# A minibinder for a bacterial RimJ/RimL family N-acetyltransferase

The site on this bacterial RimJ/RimL family protein N-acetyltransferase posed a problem of mixed chemistry. Its loops presented proline, leucine and valine, while a helix and a strand carried glutamate and arginine. A binder had to cover the nonpolar surface without stripping water from polar groups and leaving them unpaired.

The target sequence was: MQTERLIMRSWRDGDREPFARMNADPEVMRYFPALLTRAESDAAVDRIQASIDENGFGMWAIERIDTGAFIGFVGLAIPRFEAPFTPCVEVGWRLTPEAWGQGYATEAARRSLEAGFEEFGLEEIISMAVVSNLASRAVMERIGMTLDPDGDFDHPLVPDGHPLRRHVLYRISRPDPAGG

The starting binder, with 71 residues in three helices and their loops, was: SDEEREEIKEEMRREFWELFEENGEMSEDVRRELYRLVRRLIRERGADDDQREFMFEFLEQFFDYLLGGHF

Here is the predicted structure of the unmutated complex.
């Protein structure tokens, strides 16, 4: 898949080192419980690629067209945890700090939503973030998602009272099929 | 029951995070300790086969979450 500035693709061995650097960066991992080791980062790549192979969609590796640089991932995933809104498909992203502030997450996320509705026949796509993750929430709003006012939830894997527990839920529905 | 499942999840969340925060990373040793922790909780509760399967499944979800969960 492509956008104006980005290639959205399957993962390559060459992505592992820059991805591991991102996953060891506390700014990138601010809303996650820990930094990843290289081995954990590589396991995540393997899991993501297996999802792409199985479902035809996943968290695609993002490459800049102009430089060929890997900058992170953007795409679709099926959350494995149980919540009132599961089973579902989510849109999500994680980019290297050098790529922030240039609209890349918004650009690739819009393309991901388009693929989800048009190529994969999804009826609804969600996104979630820790309540304080204002940057991700801003991207959700820019791509046309709407905050679910009744959708706030506690992440089932995070203990009561933990700062990472409370999440917001955003939704977007497939555009009118008759208009389509 | 749904109430029993929620109680088990709540206990596992507390125990997992306590052990994880003490170690600060997900090493092979920490993964082994988490499996040992689940086996201990199974014994202490007298968990039946369905509960045992559910508890290990919840542990695998925890590992997925630590890898960045949104994948």
């Amino acid at each position: 898949m492509q956008t104006e500035r980005l290639i959205m693709r399957s993962w390559r061995d060459g992505d592992r080192e820059p991805f591991a650097r991102m996953n060891a960066d506390p700014e990138v991992m601010r809303y996650f419980p820990a930094l990843l080791t290289r081995a954990e980062s590589d396991a995540a790549v393997d899991r993501i690629q297996a999802s792409i192979d199985e479902n035809g969609f996943g968290m695609w590796a993002i490459e800049r067209i102009d430089t060929g640089a890997f900058i992170g991932f953007v795409g679709l995933a099926i959350p494995r945890f149980e919540a009132p809104f599961t089973p579902c498909v989510e849109v999500g992203w994680r980019l290297t700090p050098e790529a922030w502030g240039q609209g890349y997450a918004t650009e690739a996320a819009r393309r991901s939503l388009e693929a989800g509705f048009e190529e994969f026949g999804l009826e609804e796509i969600i996104s979630m973030a820790v309540v304080s993750n204002l940057a991700s929430r801003a991207v959700m709003e820019r791509i046309g998602m709407t905050l679910d006012p009744d959708g706030d939830f506690d992440h089932p894997l995070v203990p009561d009272g933990h700062p990472l527990r409370r999440h917001v839920l955003y939704r977007i529905s497939r555009p009118d099929p008759a208009g389509g | 029951s749904d109430e029993e499942r929620e109680e088990i999840k709540e206990e596992m969340r507390r125990e997992f995070w306590e052990l994880f925060e003490e170690n600060g990373e997900m090493s092979e040793d920490v993964r082994r300790e988490l499996y040992r922790l689940v086996r201990r909780l199974i014994r202490e509760r007298g968990a039946d086969d369905d509960q045992r399967e559910f508890m290990f499944e919840f542990l695998e979800q925890f590992f997925d979450y630590l890898l960045g969960g949104h994948f």

All structures and binding effects described here were computed, and it would take experiments to confirm them.

1. Arg5→Thr, in the binder's first helix, was predicted to bind about as well as the start and was not kept. The arginine had only grazed target Glu82 and the threonine made no lasting contact, so there seemed little to lose.

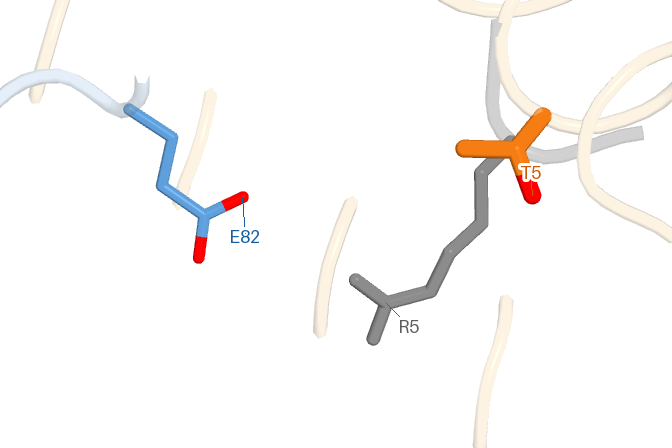
Arg5→Thr is shown with target Glu82, with the old side chain gray, the new one orange and the target residue blue. In every panel, a dashed line is a polar contact in that particular model; the text follows the consensus of the predictions, so the two can differ.

2. His70→Lys, in the binder's tail, left predicted binding essentially unchanged and was set aside. A hydrogen bond to target Glu90 became a salt bridge, and the lysine lay against target Met59 and Phe73. The cost of desolvating and ordering a flexible, charged side chain may have offset these gains.

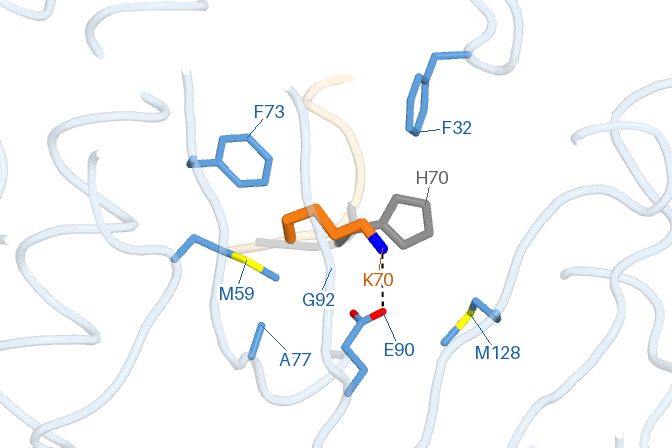
His70→Lys is shown with target Met59, Phe73 and Glu90.

3. The design with Arg13→Tyr + Phe71→Ser was predicted to bind far worse than the start. In the first helix, binder Arg13 had hydrogen-bonded to the backbone of target Pro156 and stretched along Leu157, Val158 and Pro159. The binder's terminal Phe71 had touched target Ala44, Ile48 and Phe73. The new design could not be placed reliably, and this result alone could not apportion the loss.

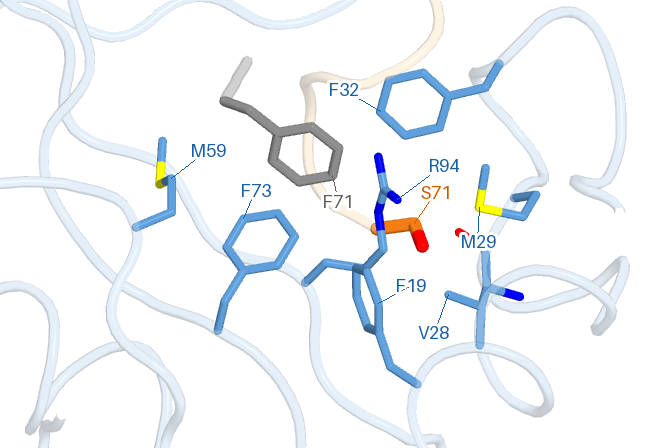
Phe71→Ser is overlaid on the earlier design's pose, with target Met59, Phe73 and Arg94.

4. With Tyr65→Phe + Phe71→Leu, predicted binding was worse. At position 65 in the binder's third helix, the ring lost its hydroxyl but still met target Pro33, His155, Leu157 and Val158. The terminal leucine gave up its predecessor's packing and merely brushed other target residues, including Trp93 and Met128. Either mutation could have been responsible, and both were dropped.

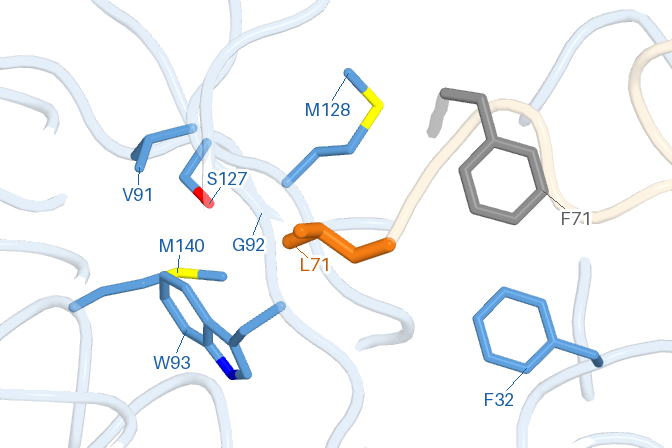
Phe71→Leu is shown with target Trp93, Met128 and Met140, the old binder overlaid on the new pose.

5. Phe71→Met alone made no appreciable difference to predicted binding, and the start remained the best design so far. The methionine only skimmed target Arg94. That the aromatic contacts could go so cheaply suggested that they contributed little, and cast some suspicion on the loss of the binder's Tyr65 hydroxyl in design 4.

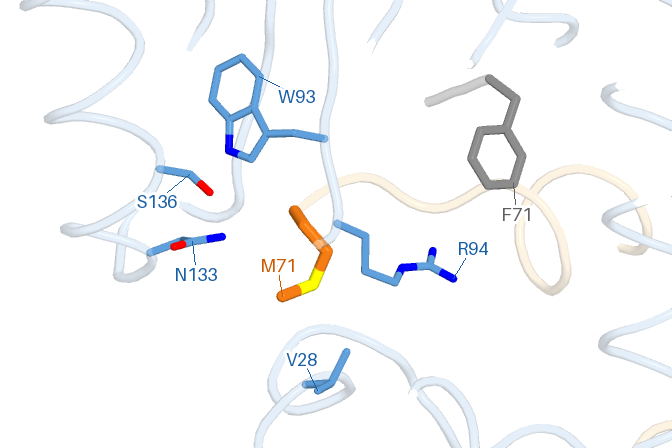
Phe71→Met is shown with target Trp93 and Arg94, the old binder overlaid on the new pose.

6. Trp17→Asn + Gly68→Glu gave a design predicted to bind far worse. From the first helix, binder Trp17 had covered target Pro33, Val158, Pro159 and His162 and hydrogen-bonded to the Leu157 backbone. Binder Gly68, ending the third helix, had lightly touched target Phe32 and Arg94. Losing a broad ring or crowding in a carboxylate could each have hurt, but no dependable pose emerged to distinguish them.

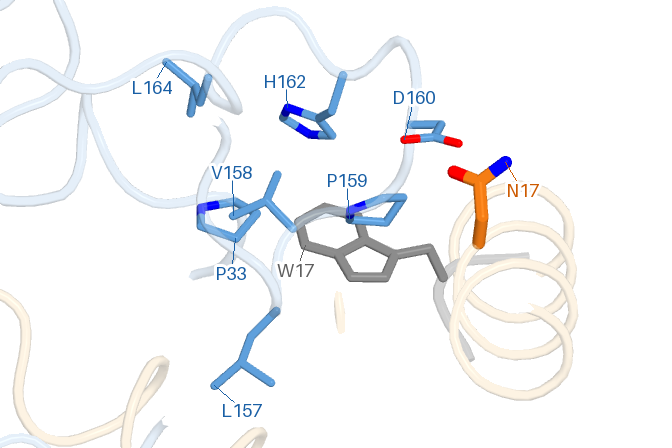
Trp17→Asn is shown with target Pro33, Val158, Pro159 and His162.

7. Leu67→Met, in the third helix, was predicted to bind much like the start and was not retained. Contact shifted from target Glu40 to Ala43 and Ala44 along the same helix, apparently an even exchange for a nonpolar side chain of similar size.

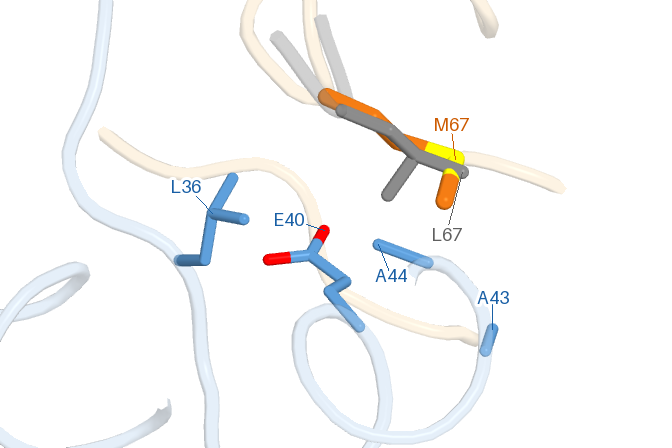
Leu67→Met is shown with target Glu40, Ala43 and Ala44.

8. The design with Trp17→Phe + Glu25→Val was predicted to bind better and became the best design so far. The smaller ring kept tryptophan's packing partners, though not its hydrogen bond. In the loop after the binder's first helix, Glu25 had scarcely reached target Thr37, whereas valine rested on Leu35. Binder Gly24 and Met26 gained backbone-to-backbone hydrogen bonds with that leucine, and binder Glu10 bonded to the backbone of target Asp160. Valine's preference for extended conformations may have encouraged the pairing, although neither mutation was tested alone.

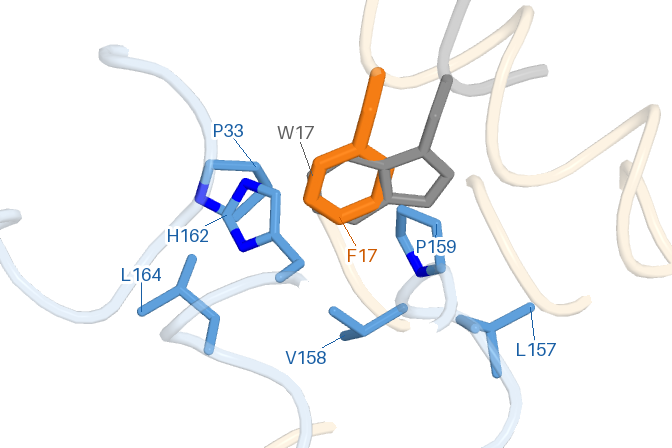
Trp17→Phe is shown with target Pro33, Val158, Pro159 and His162.

9. Phe58→Arg, in the third helix, made predicted binding far worse than in design 8. Arginine still touched target Leu157 and added a hydrogen bond to the Pro156 backbone, but the bonds from binder Glu10 to target Asp160 and binder Gly24 to target Leu35 disappeared. A charged group probably made a poor cover for leucine and may have shifted the whole binder.

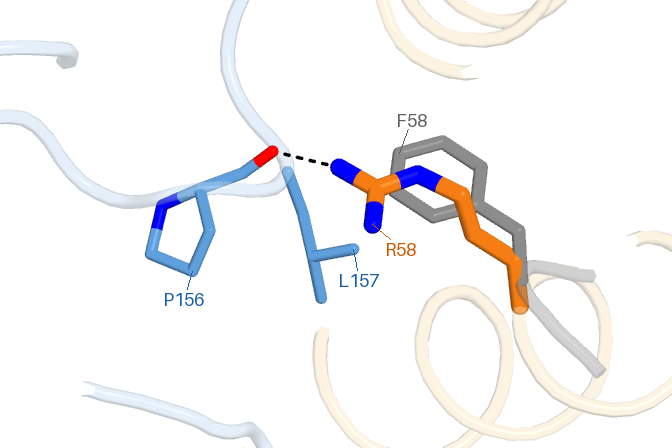
Phe58→Arg is shown with target Pro156 and Leu157.

10. Glu10→Met + Arg31→His, in the first and second helices, was predicted to bind far worse than design 8. Binder Glu10 had formed a salt bridge with target Arg165 besides its bond to Asp160, and binder Arg31 had paired with target Glu40. Neither replacement held a steady contact, and the backbone pairing with target Leu35 was lost too. One or both charge pairs probably helped hold the binder in register.

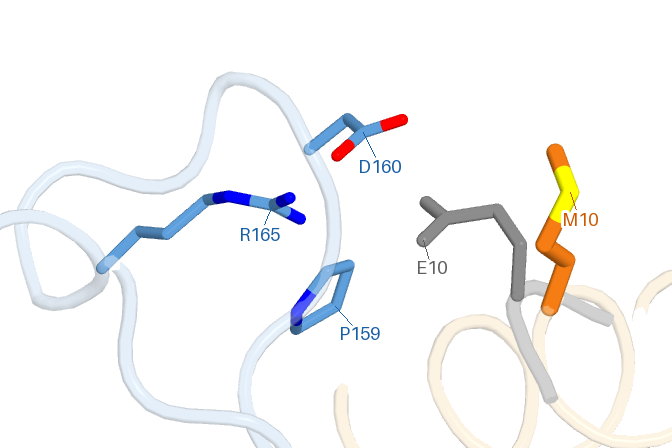
Glu10→Met is shown with target Pro159, Asp160 and Arg165.

11. Phe71→Ser, made alone on design 8, was predicted to bind better and was carried forward. The phenylalanine had lain against target Ile48, Met59, Phe73 and Arg94. Serine instead hydrogen-bonded to target Ser127 and the Val91 backbone, while its own backbone bonded to target Trp93, Asn133 and Ser136. A small polar residue seemed to let the tail settle among polar partners. This also pointed to Arg13→Tyr as the likelier liability in design 3, although the backgrounds differed.

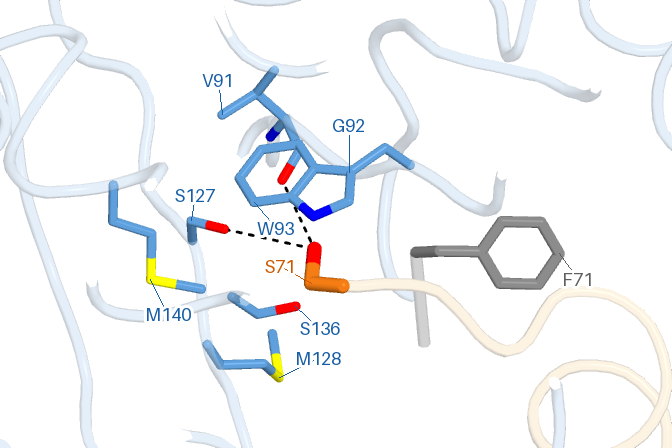
Phe71→Ser is shown with target Val91, Trp93, Ser127 and Ser136, the old binder overlaid on the new pose.

12. Adding Arg14→Lys + Met26→Phe gave better predicted binding, and both were kept. Position 14, in the binder's first helix, only grazed target Pro159 with either residue. In the binder's loop, Phe26 preserved methionine's backbone pairing with target Leu35 and Thr37 and its packing against Leu36 and Glu40. A rigid ring may have filled that space better, but the contacts offered no clear explanation and the mutations were not separated.

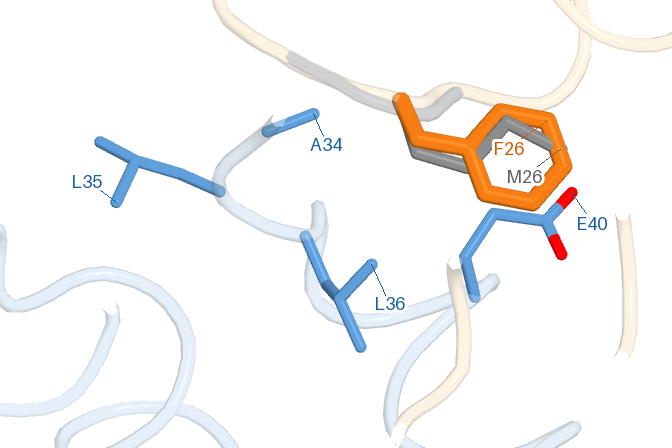
Met26→Phe is shown with target Leu35, Leu36 and Glu40.

13. Glu28→Gln + Leu66→Arg was predicted to bind far worse than design 12. In the second helix, glutamine loosened the contact with target Ala39. In the third, arginine abandoned leucine's packing against target Pro33, reaching instead to the Leu35 backbone, Leu36 and Glu40. The binder's Gly24, Phe26 and Arg31 lost their respective contacts with those same residues. The arginine thus appeared to compete for partners already engaged, though its effect was not isolated.

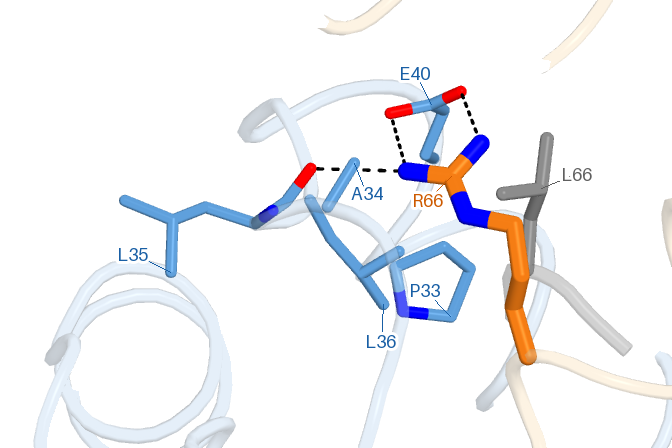
Leu66→Arg is shown with target Pro33, Leu35, Leu36 and Glu40.

14. With Phe20→Leu in the first helix, the binder was predicted to bind better than design 12, making it the best design so far. Phenylalanine had been touching target Ala34, whereas leucine sat against Pro33, and binder Val25 gained contact with target Leu36 and Thr37. The smaller side chain may have let the neighboring loop lie closer.

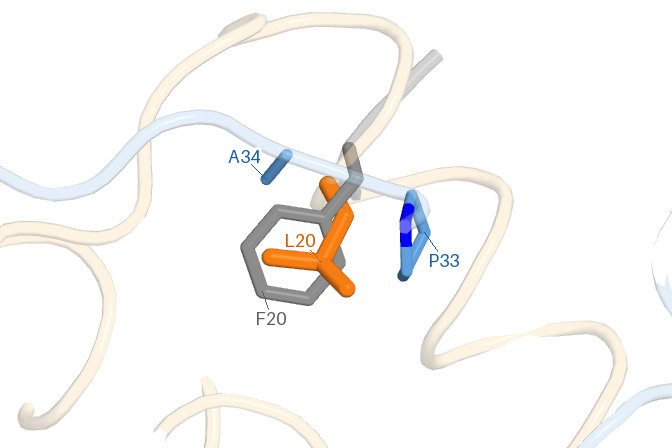
Phe20→Leu is shown with target Pro33 and Ala34.

15. Gln61→Ile, in the third helix, left predicted binding level with design 14 and was not adopted. Isoleucine kept the contact with target Leu157 and added Arg80 and Phe81. The contacts did not reveal why the extra packing brought no benefit.

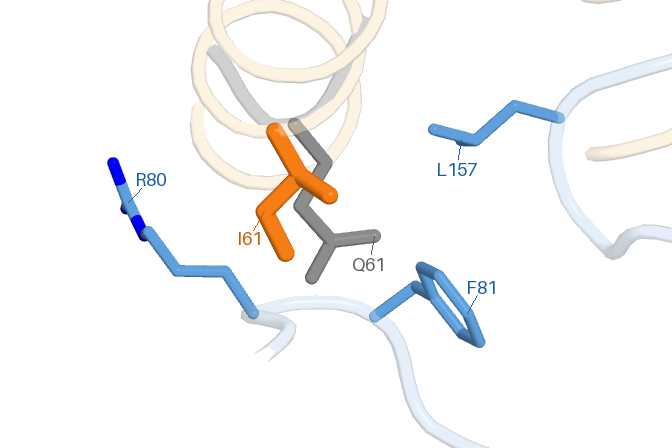
Gln61→Ile is shown with target Arg80, Phe81 and Leu157.

Design 14 was the best overall, carrying Arg14→Lys + Trp17→Phe + Phe20→Leu + Glu25→Val + Met26→Phe + Phe71→Ser. It was predicted to bind far better than the start, with a confidently modelled interface.

Its sequence was: SDEEREEIKEEMRKEFFELLEENGVFSEDVRRELYRLVRRLIRERGADDDQREFMFEFLEQFFDYLLGGHS

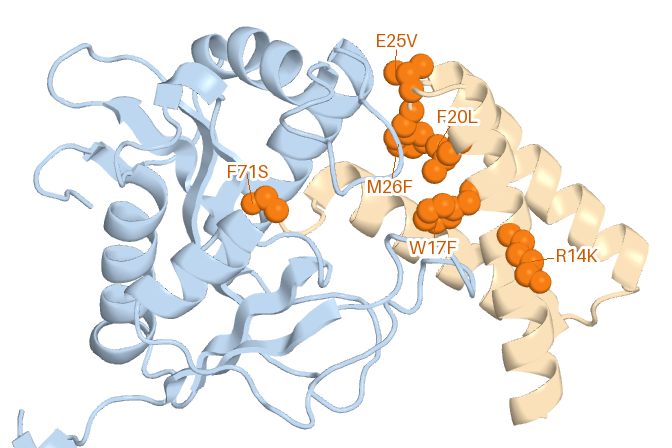
The final complex is shown with the target pale blue, the binder pale orange and the side chains that differ from the start as orange spheres.

The predictions favored a nonpolar core over target Pro33 and the loop around Leu157, supplied by binder Phe17, Leu20, Phe58, Phe62, Tyr65 and Leu66. Either aromatic ring tried served at position 17, and leucine outdid phenylalanine at 20. Beside this core, they favored backbone pairing between binder residues 24 to 26 and target Leu35 and Thr37, with nonpolar side chains at 25 and 26.

Around these contacts, the favored designs matched charges: binder Glu10 with target Arg165, binder Arg31 with target Glu40, and the unvaried binder Asp64 with target Arg47 and Arg80. They kept binder Arg13 against the target's Pro156 backbone and ended in a small polar residue at 71. The clearest thing to avoid was arginine at binder position 58. On the less certain evidence of paired mutations, the predictions also disfavored tyrosine at 13, asparagine at 17, phenylalanine at 65, new charges at 66 or 68, and removal of the charges at 10 and 31. New polar contacts did not pay when established ones were lost along the way.